# Shaping a minibinder against a YchJ-like domain

Our target is a bacterial protein containing a YchJ-like middle NTF2-like domain, and the sequence here may be just one domain of it.

The target: MDCFCHSGKKYSECCEPHHSGLILPDSLSLMRSRYAAYAKGLSNYIIATTHPKNPSYKSNKEKWKSEIDGFCRKTRFNDLKIIDNQEEGLNGIVTFKAYLEQEGEKYCLFEKSTFEKVNGKWLYRKGELLTE

Our starting minibinder, 76 residues long: GMSIASQIVRAVKRILRENPGDKDIEEALRLLEEPFTSKEDARKALRALEKLDRRGFKEAKRLVRLMKRLVDIMPQ

Backbone model:
């Protein structure tokens, strides 16, 4: 089974160890495993890997999970292209294009995602939507 | 493929070229040219596009749909 992050690796050798908690990701593999988690509908993984200071962080976990589940159901995660990744100390940056589809319409997101390592664990800190 | 944000910016630039000096189009473009870091940022841009739609600019209804999608997919 090819990984849902579109790395070209098998799921069992790419994102599955992160989803199961066997291996803690670095910033790039956190970004990839979050993308795969959206594709698989693993909403608890998305919540658990979101930094508390992320603008998208929600205190009402039931509502937040429901929103993520709904988004996952209506979205196809067709491809992912990593543009750049830099990790220095407790900070990571991944710039990528995500190719999504909803209701038969295809679109591309261009994002710079920022990650922060907190108590040994990388968390998604914020995203900036870019233009070309 | 061109990103959804880039598609919106290019279309607003086209509308501005066809309507030079229009303050509502200029404001929409100003908001869209800043990176979006929150849904609130994106909703401000959406409101600006909705104003263009109410004024009847040709592409504006499509841009409102695209912008609503963009707001929807910003981090949950």
């Amino acid at each position: 089974m090819d990984c849902f992050c579109h790395s070209g690796k098998k799921y069992s050798e790419c994102c599955e160890p992160h989803h199961s908690g066997l291996i803690l990701p670095d910033s790039l593999s956190l970004m990839r495993s979050r993308y795969a988690a959206y594709a698989k509908g693993l909403s608890n993984y998305i919540i658990a890997t979101t930094h508390p200071k992320n603008p998208s962080y929600k205190s009402n976990k039931e509502k937040w999970k429901s929103e993520i589940d709904g988004f996952c159901r209506k979205t196809r995660f067709n491809d992912l292209k990593i543009i750049d990744n830099q990790e220095e100390g407790l900070n990571g940056i991944v710039t990528f294009k995500a190719y999504l589809e909803q209701e038969g319409e295809k679109y591309c997101l261009f994002e710079k995602s920022t990650f922060e390592k907190v108590n040994g664990k990388w968390l998604y800190r914020k995203g900036e939507l870019l233009t070309e | 493929g061109m990103s959804i944000a880039s598609q919106i910016v290019r279309a607003v630039k086209r509308i501005l070229r066809e309507n030079p000096g229009d303050k509502d189009i200029e404001e929409a473009l100003r908001l869209l040219e800043e990176p979006f870091t929150s849904k609130e940022d994106a909703r401000k841009a959406l409101r600006a596009l909705e104003k263009l739609d109410r004024r009847g600019f040709k592409e504006a209804k499509r841009l409102v749909r695209l912008m609503k999608r963009l707001v929807d997919i910003m981090p949950q």

The site spans several strands of the target, with neighbouring helices and loops. It offers hydrophobic and aromatic side chains, including Phe71, Leu100, Tyr107, Leu109 and Leu129, alongside charged ones such as Lys74, Glu103 and Glu132. The binder meets it with its N-terminus, a middle loop, and helix 4 with its short tail.

Every structure and binding outcome we discuss is a computer prediction, with nothing measured at the bench. We compare each candidate with the template, meaning the best design so far.

## The N-terminus and the middle loop

We begin by changing the binder's isoleucine 4 to phenylalanine, and what follows is a large impairment of predicted binding. Ile4 rests against the target's Tyr107 and shares a backbone hydrogen bond with its Cys108. With phenylalanine, the binder cannot be placed reliably. Perhaps the ring is too bulky to let the two backbones meet.

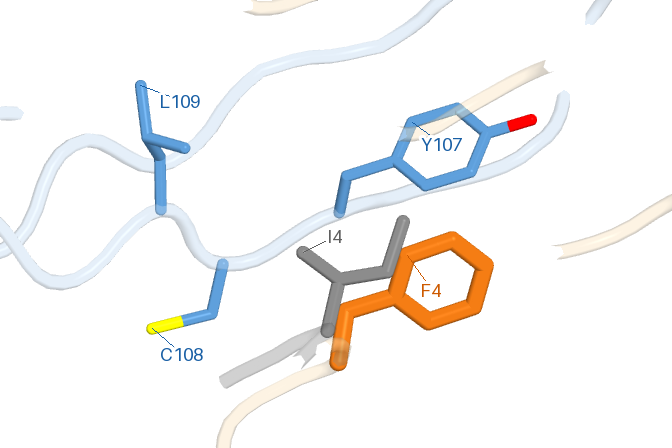
Isoleucine 4 (gray) to phenylalanine (orange), with the target's Tyr107, Cys108 and Leu109 in blue. Only one of the repeated predictions is pictured each time, with dashes for its possible hydrogen bonds; some don't hold up in repeat predictions, and the text doesn't count them.

The next candidate takes serine 3 to tyrosine, and the computed verdict is destabilizing for binding. Ser3 lies against the target's Cys108, and its backbone hydrogen-bonds to the target's Glu132. The tyrosine version gives no trustworthy complex, so crowding is only a guess.

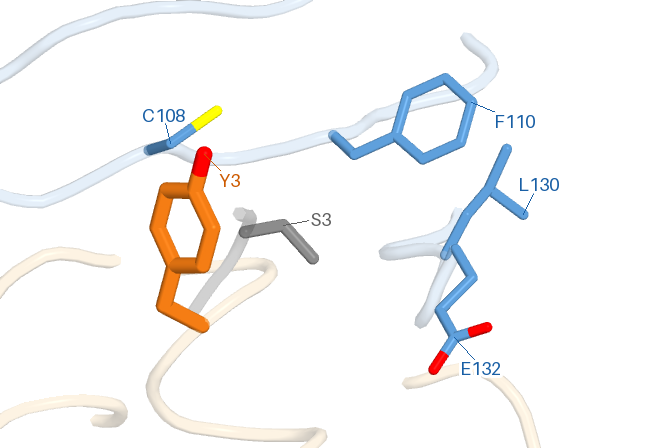
Serine 3 to tyrosine, beside the target's Cys108, Phe110, Leu130 and Glu132.

Predicted affinity following phenylalanine 36 to methionine turns out much higher. Both residues pair their backbone with the target's Leu129 and press against it, while elsewhere the binder's Ser6 adds a hydrogen bond to the target's Glu132. The flexible methionine may fit more comfortably than a rigid ring, although the contacts hardly explain so large a gain. This becomes our template.

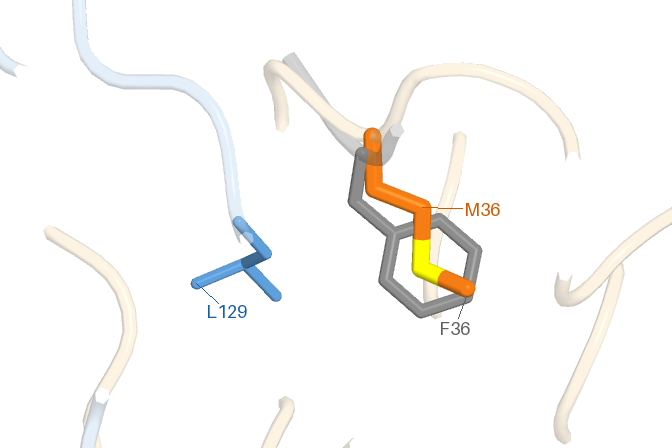
Phenylalanine 36 to methionine, next to the target's Leu129.

## Helix 4 and the chain ends

With isoleucine 73 to tyrosine, modelled binding comes out weaker than for the template. Ile73, on helix 4, nestles among the target's Phe71, Leu100 and Leu109. Tyrosine keeps only Leu109 of these, reaching instead to the target's Leu129 and Glu111 and hydrogen-bonding to the latter. Apparently that bond does not repay leaving much of the hydrophobic patch.

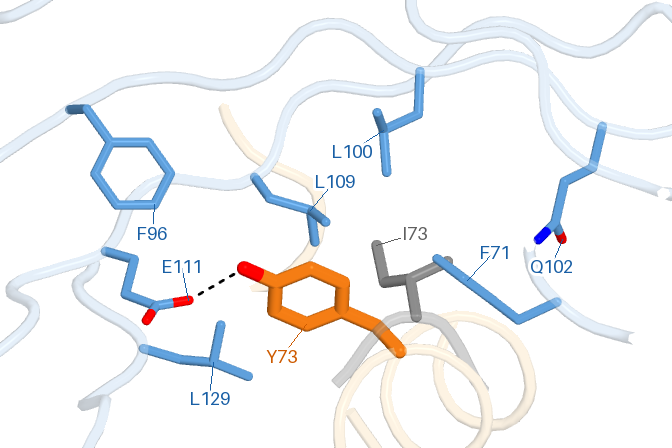
Isoleucine 73 to tyrosine, among the target's Phe71, Leu100, Leu109, Glu111 and Leu129.

Now the binder is changed by arginine 69 to proline, and predicted binding suffers badly. Arg69 forms a salt bridge with the target's Glu103, hydrogen-bonds to its Gln102 and Tyr107, and leans on that tyrosine. Proline cannot supply those polar contacts and tends to disrupt helices. Either could explain why no dependable binding arrangement emerges.

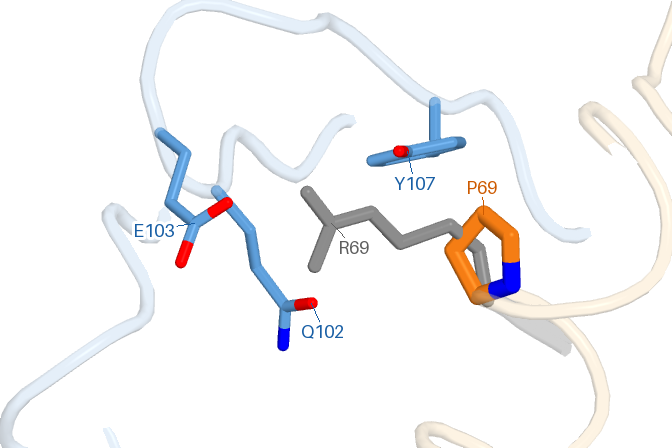
Arginine 69 to proline, facing the target's Gln102, Glu103 and Tyr107.

Our next candidate combines valine 9 to isoleucine with leucine 70 to glutamate, and the predicted verdict is strongly destabilizing for binding. Val9, in helix 1, only grazes the target's Thr131, whereas Leu70, in helix 4, sits against its Leu129. The new complex is too uncertain to read. I suspect the charge placed beside a hydrophobic residue, but we cannot separate the two mutations.

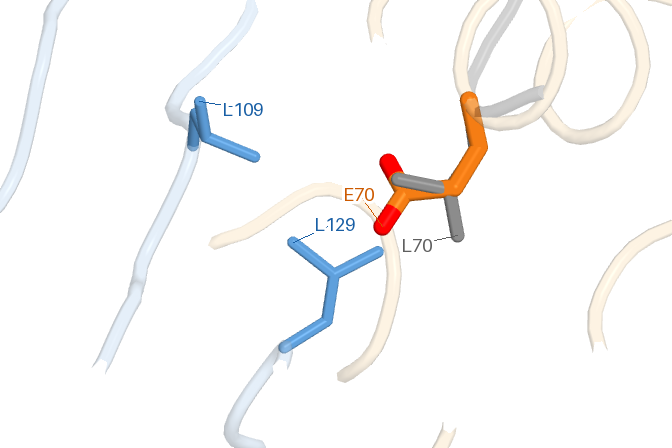
Leucine 70 to glutamate, near the target's Leu109 and Leu129.

Computed affinity following serine 3 to methionine and proline 75 to histidine turns out far lower. In the template, Ser3 touches the target's Cys108. Pro75, in the tail, lies on the target's Tyr124 and makes a backbone hydrogen bond to its Ser56. The candidate finds no convincing position, and either end of the chain could be responsible.

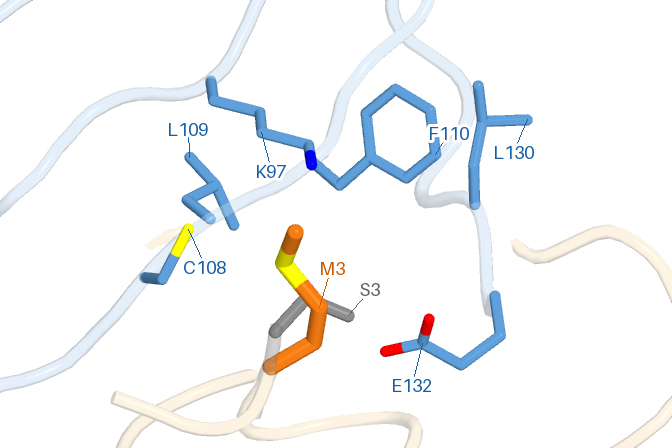
Serine 3 to methionine, with the target's Cys108, Phe110, Leu130 and Glu132.

## In and behind the helix 4 contact

With leucine 49 to isoleucine and valine 71 to isoleucine, predicted binding comes out stronger than for the template. These binder positions, in helices 3 and 4, make no consistent contact with the target before or after, so the interface offers no explanation. The binder's own packing may improve. We carry both mutations forward in the new template.

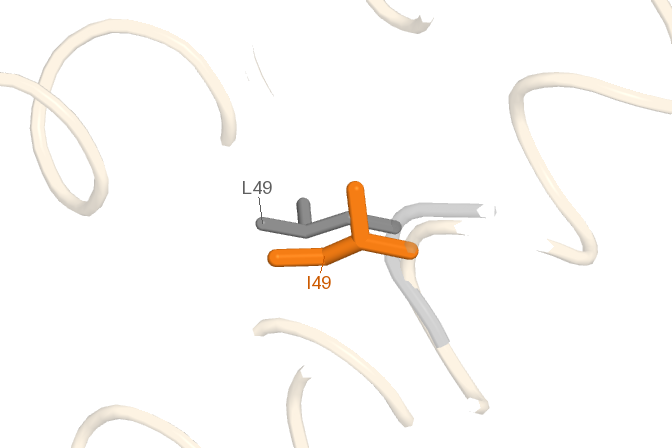
Leucine 49 to isoleucine, with no target residue near enough to show.

We change isoleucine 73 to leucine, with no net effect on modelled binding. Leucine keeps the target's Leu100 but trades its Phe71 and Leu109 for Gln102 and Tyr107. The binder's tail also shifts, from the target's Ser56 and Tyr124 toward its Tyr38. These exchanges seem to balance, and the template keeps isoleucine.

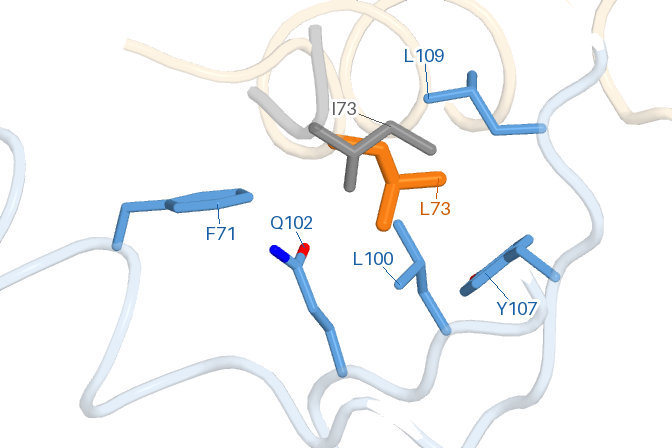
Isoleucine 73 to leucine, among the target's Phe71, Leu100, Gln102, Tyr107 and Leu109.

Here is a candidate with arginine 69 to tryptophan and proline 75 to serine, and it is predicted to destabilize binding. Tryptophan lies against the target's Gln102, Glu105 and Tyr107 and still hydrogen-bonds to Gln102, but the salt bridge to Glu103 and the hydrogen bond to Tyr107 disappear. Serine gives up the target's Ser56 and Tyr124 and merely brushes its Lys58. Both sets of losses could contribute.

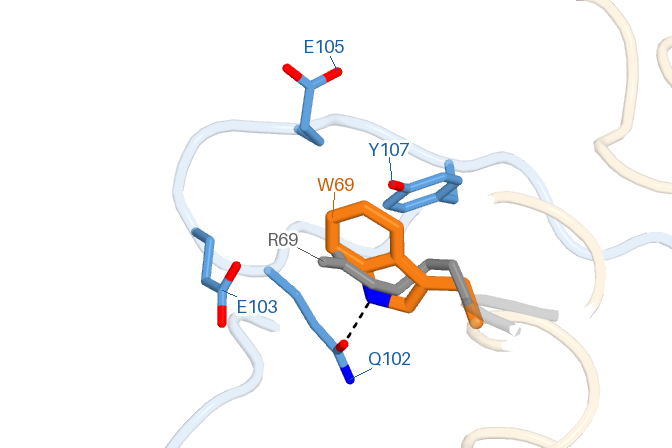
Arginine 69 to tryptophan, beside the target's Gln102, Glu103, Glu105 and Tyr107.

## The polar edges

Expected affinity following serine 6 to tyrosine turns out much lower. From helix 1, Ser6 hydrogen-bonds to both the backbone and the side chain of the target's terminal Glu132. Tyrosine loses those bonds and rests on the neighbouring Thr131. It has a hydroxyl too, but presumably holds it too far out to do the same job.

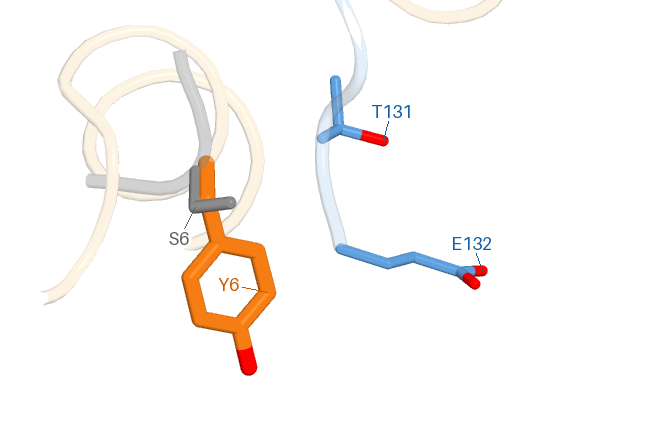
Serine 6 to tyrosine, at the target's Thr131 and Glu132.

With methionine 2 to arginine and aspartate 72 to glutamate, computed binding comes out weaker than for the template. Binder position 2 only skims the target's Cys108 and Glu132 either way. On helix 4, glutamate preserves the salt bridge to the target's Lys74 but loses the hydrogen bond to its Gln102, and the binder's Ile73 slips off the target's Phe71 and Leu100. The longer acid may nudge the helix, though it is not tested alone.

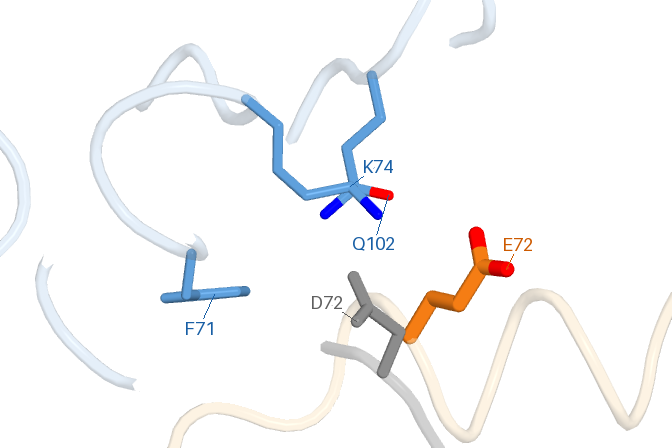
Aspartate 72 to glutamate, near the target's Phe71, Lys74 and Gln102.

## The tail and the face of helix 4

The binder is next changed by proline 75 to phenylalanine, and predicted binding is about the same. The new residue leaves the target's Tyr124 and scarcely reaches its Ser56. Other contacts reshuffle: the binder's Gln76 loses its backbone bond to the target's Trp64, for example, while the binder's Ala5 meets the target's Leu129. Proline thus looks replaceable, but it stays in the template.

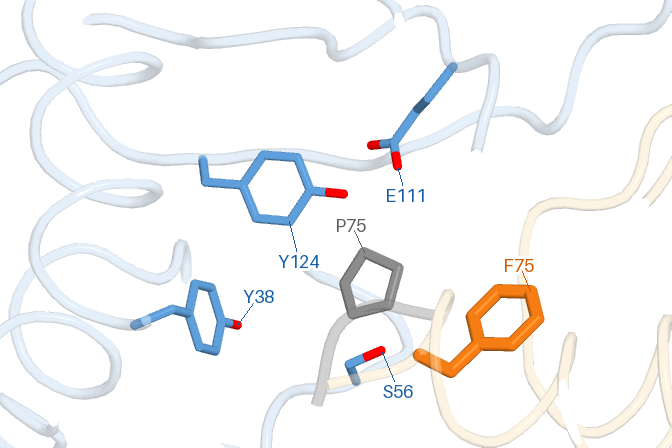
Proline 75 to phenylalanine, with the target's Tyr38, Ser56, Glu111 and Tyr124.

For the candidate pairing arginine 69 to tryptophan with isoleucine 73 to tryptophan, the modelled verdict is destabilizing for binding. Trp73 keeps the target's Phe71, Leu100 and Leu109, adds its Phe96 and hydrogen-bonds to its Glu111. Trp69 still touches the target's Gln102 and Tyr107, but makes none of arginine's polar bonds, and the tail loses contacts too. The cost could lie in the missing arginine, the added bulk, or both.

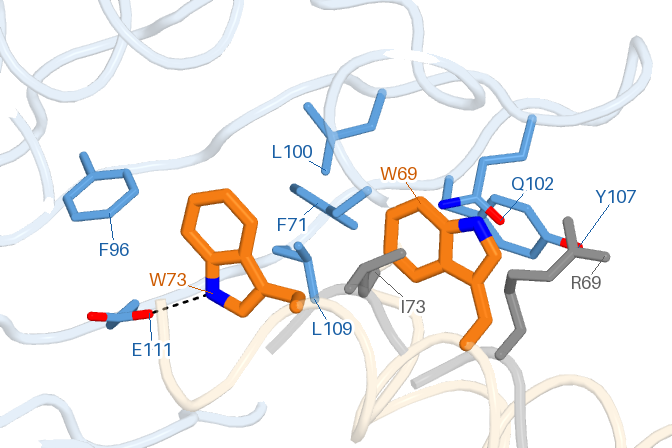
Isoleucine 73 and arginine 69 each to tryptophan, with the target's Phe71, Phe96, Leu100, Gln102, Tyr107, Leu109 and Glu111.

Predicted affinity following leucine 66 to tyrosine turns out lower. Leu66, on helix 4, makes glancing contact with the target's Tyr107, and tyrosine finds no lasting partner. The binder's Arg65 even gains a salt bridge to the target's Glu105, so the contacts do not readily explain the drop.

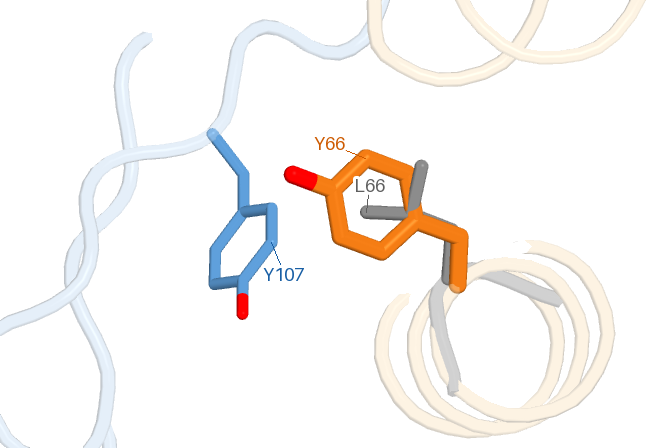
Leucine 66 to tyrosine, near the target's Tyr107.

## Helix 1 and its leading loop

With isoleucine 4 to leucine, computed binding comes out about equal to the template's. Leucine preserves both the packing against the target's Tyr107 and the backbone bond to its Cys108. Recall phenylalanine here: together, the results suggest room for a medium aliphatic side chain, but not that ring. We keep isoleucine.

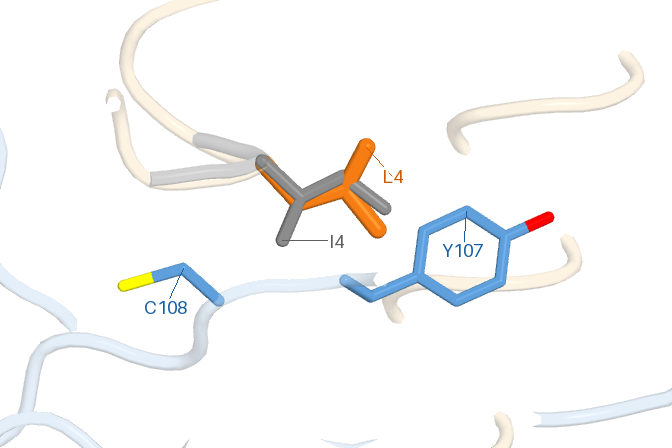
Isoleucine 4 to leucine, beside the target's Tyr107 and Cys108.

We change alanine 5 to leucine, and what follows is an enhancement of predicted binding. Alanine hardly reaches the target's Leu130 and Thr131, whereas leucine settles against its Leu129 and Thr131. The binder's Ser6, Ser38 and Gln76 also gain packing against the target's Thr131, Pro55 and Tyr38, respectively. The longer side chain probably covers hydrophobic surface that alanine leaves open. This becomes the template.

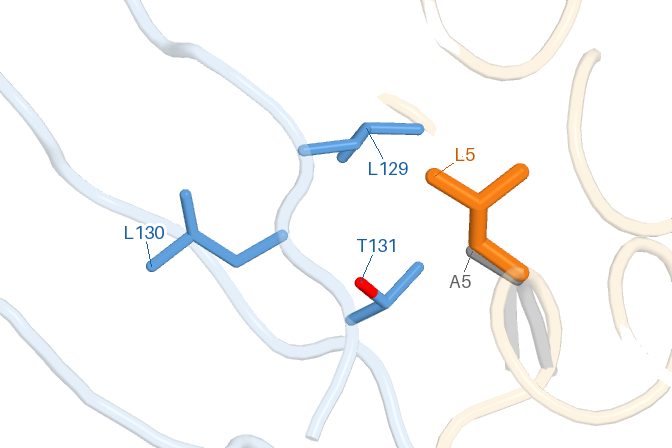
Alanine 5 to leucine, with the target's Leu129, Leu130 and Thr131.

Consider a candidate with serine 3 to asparagine and serine 6 to asparagine, where the prediction is destabilized binding. Asn3 gives up the target's Cys108 and Glu132 for a hydrogen bond to the backbone of its Leu130. Asn6 still bonds to the backbone of the target's Glu132, but no longer to the side chain. Backbone pairing with the target's Cys108 also passes from the binder's Ile4 to its Met2, suggesting that one or both larger side chains displace the N-terminus. The serines stay.

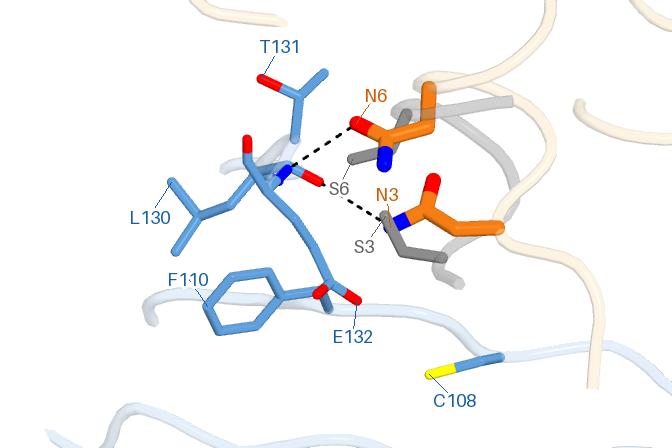
Serines 3 and 6 each to asparagine, with the target's Cys108, Phe110, Leu130, Thr131 and Glu132.

## The whole interface

The best design of the series carries alanine 5 to leucine, phenylalanine 36 to methionine, leucine 49 to isoleucine and valine 71 to isoleucine. It is predicted to bind far better than the start, with a confidently modelled interface.

Its sequence: GMSILSQIVRAVKRILRENPGDKDIEEALRLLEEPMTSKEDARKALRAIEKLDRRGFKEAKRLVRLMKRLIDIMPQ

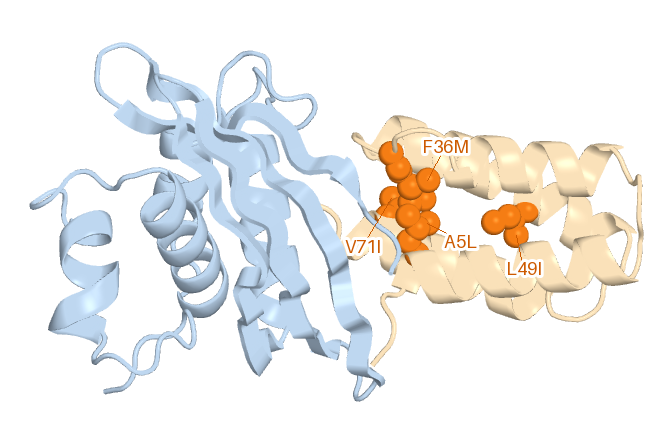
The final complex, with the target in pale blue, the binder in pale orange and the side chains that differ from the start as orange spheres.

So what does this target want? Around its Leu129, the predictions favor flexible hydrophobic side chains: leucine at binder position 5 and methionine at 36, alongside the binder's existing Leu70 and Met74. At binder positions 4 and 73, which face the target's Tyr107 and the patch around its Leu100, they favor isoleucine and leucine about equally.

For polar contacts, they favor small serines at binder positions 3 and 6, facing the target's Glu132, arginine at 69 for its Glu103, and, less certainly, aspartate at 72 for its Lys74 and Gln102. Away from the interface, the binder's isoleucines at 49 and 71 are favored as a pair, while position 75 in the tail accepts proline or phenylalanine.

The predictions argue against aromatic replacements at binder positions 3, 4, 6, 66 and 73, against proline at 69, and probably against tryptophan at 69 or a negative charge at 70. They favor side chains sized to their patch of the target, leaving the backbone pairing and nearby polar bonds intact.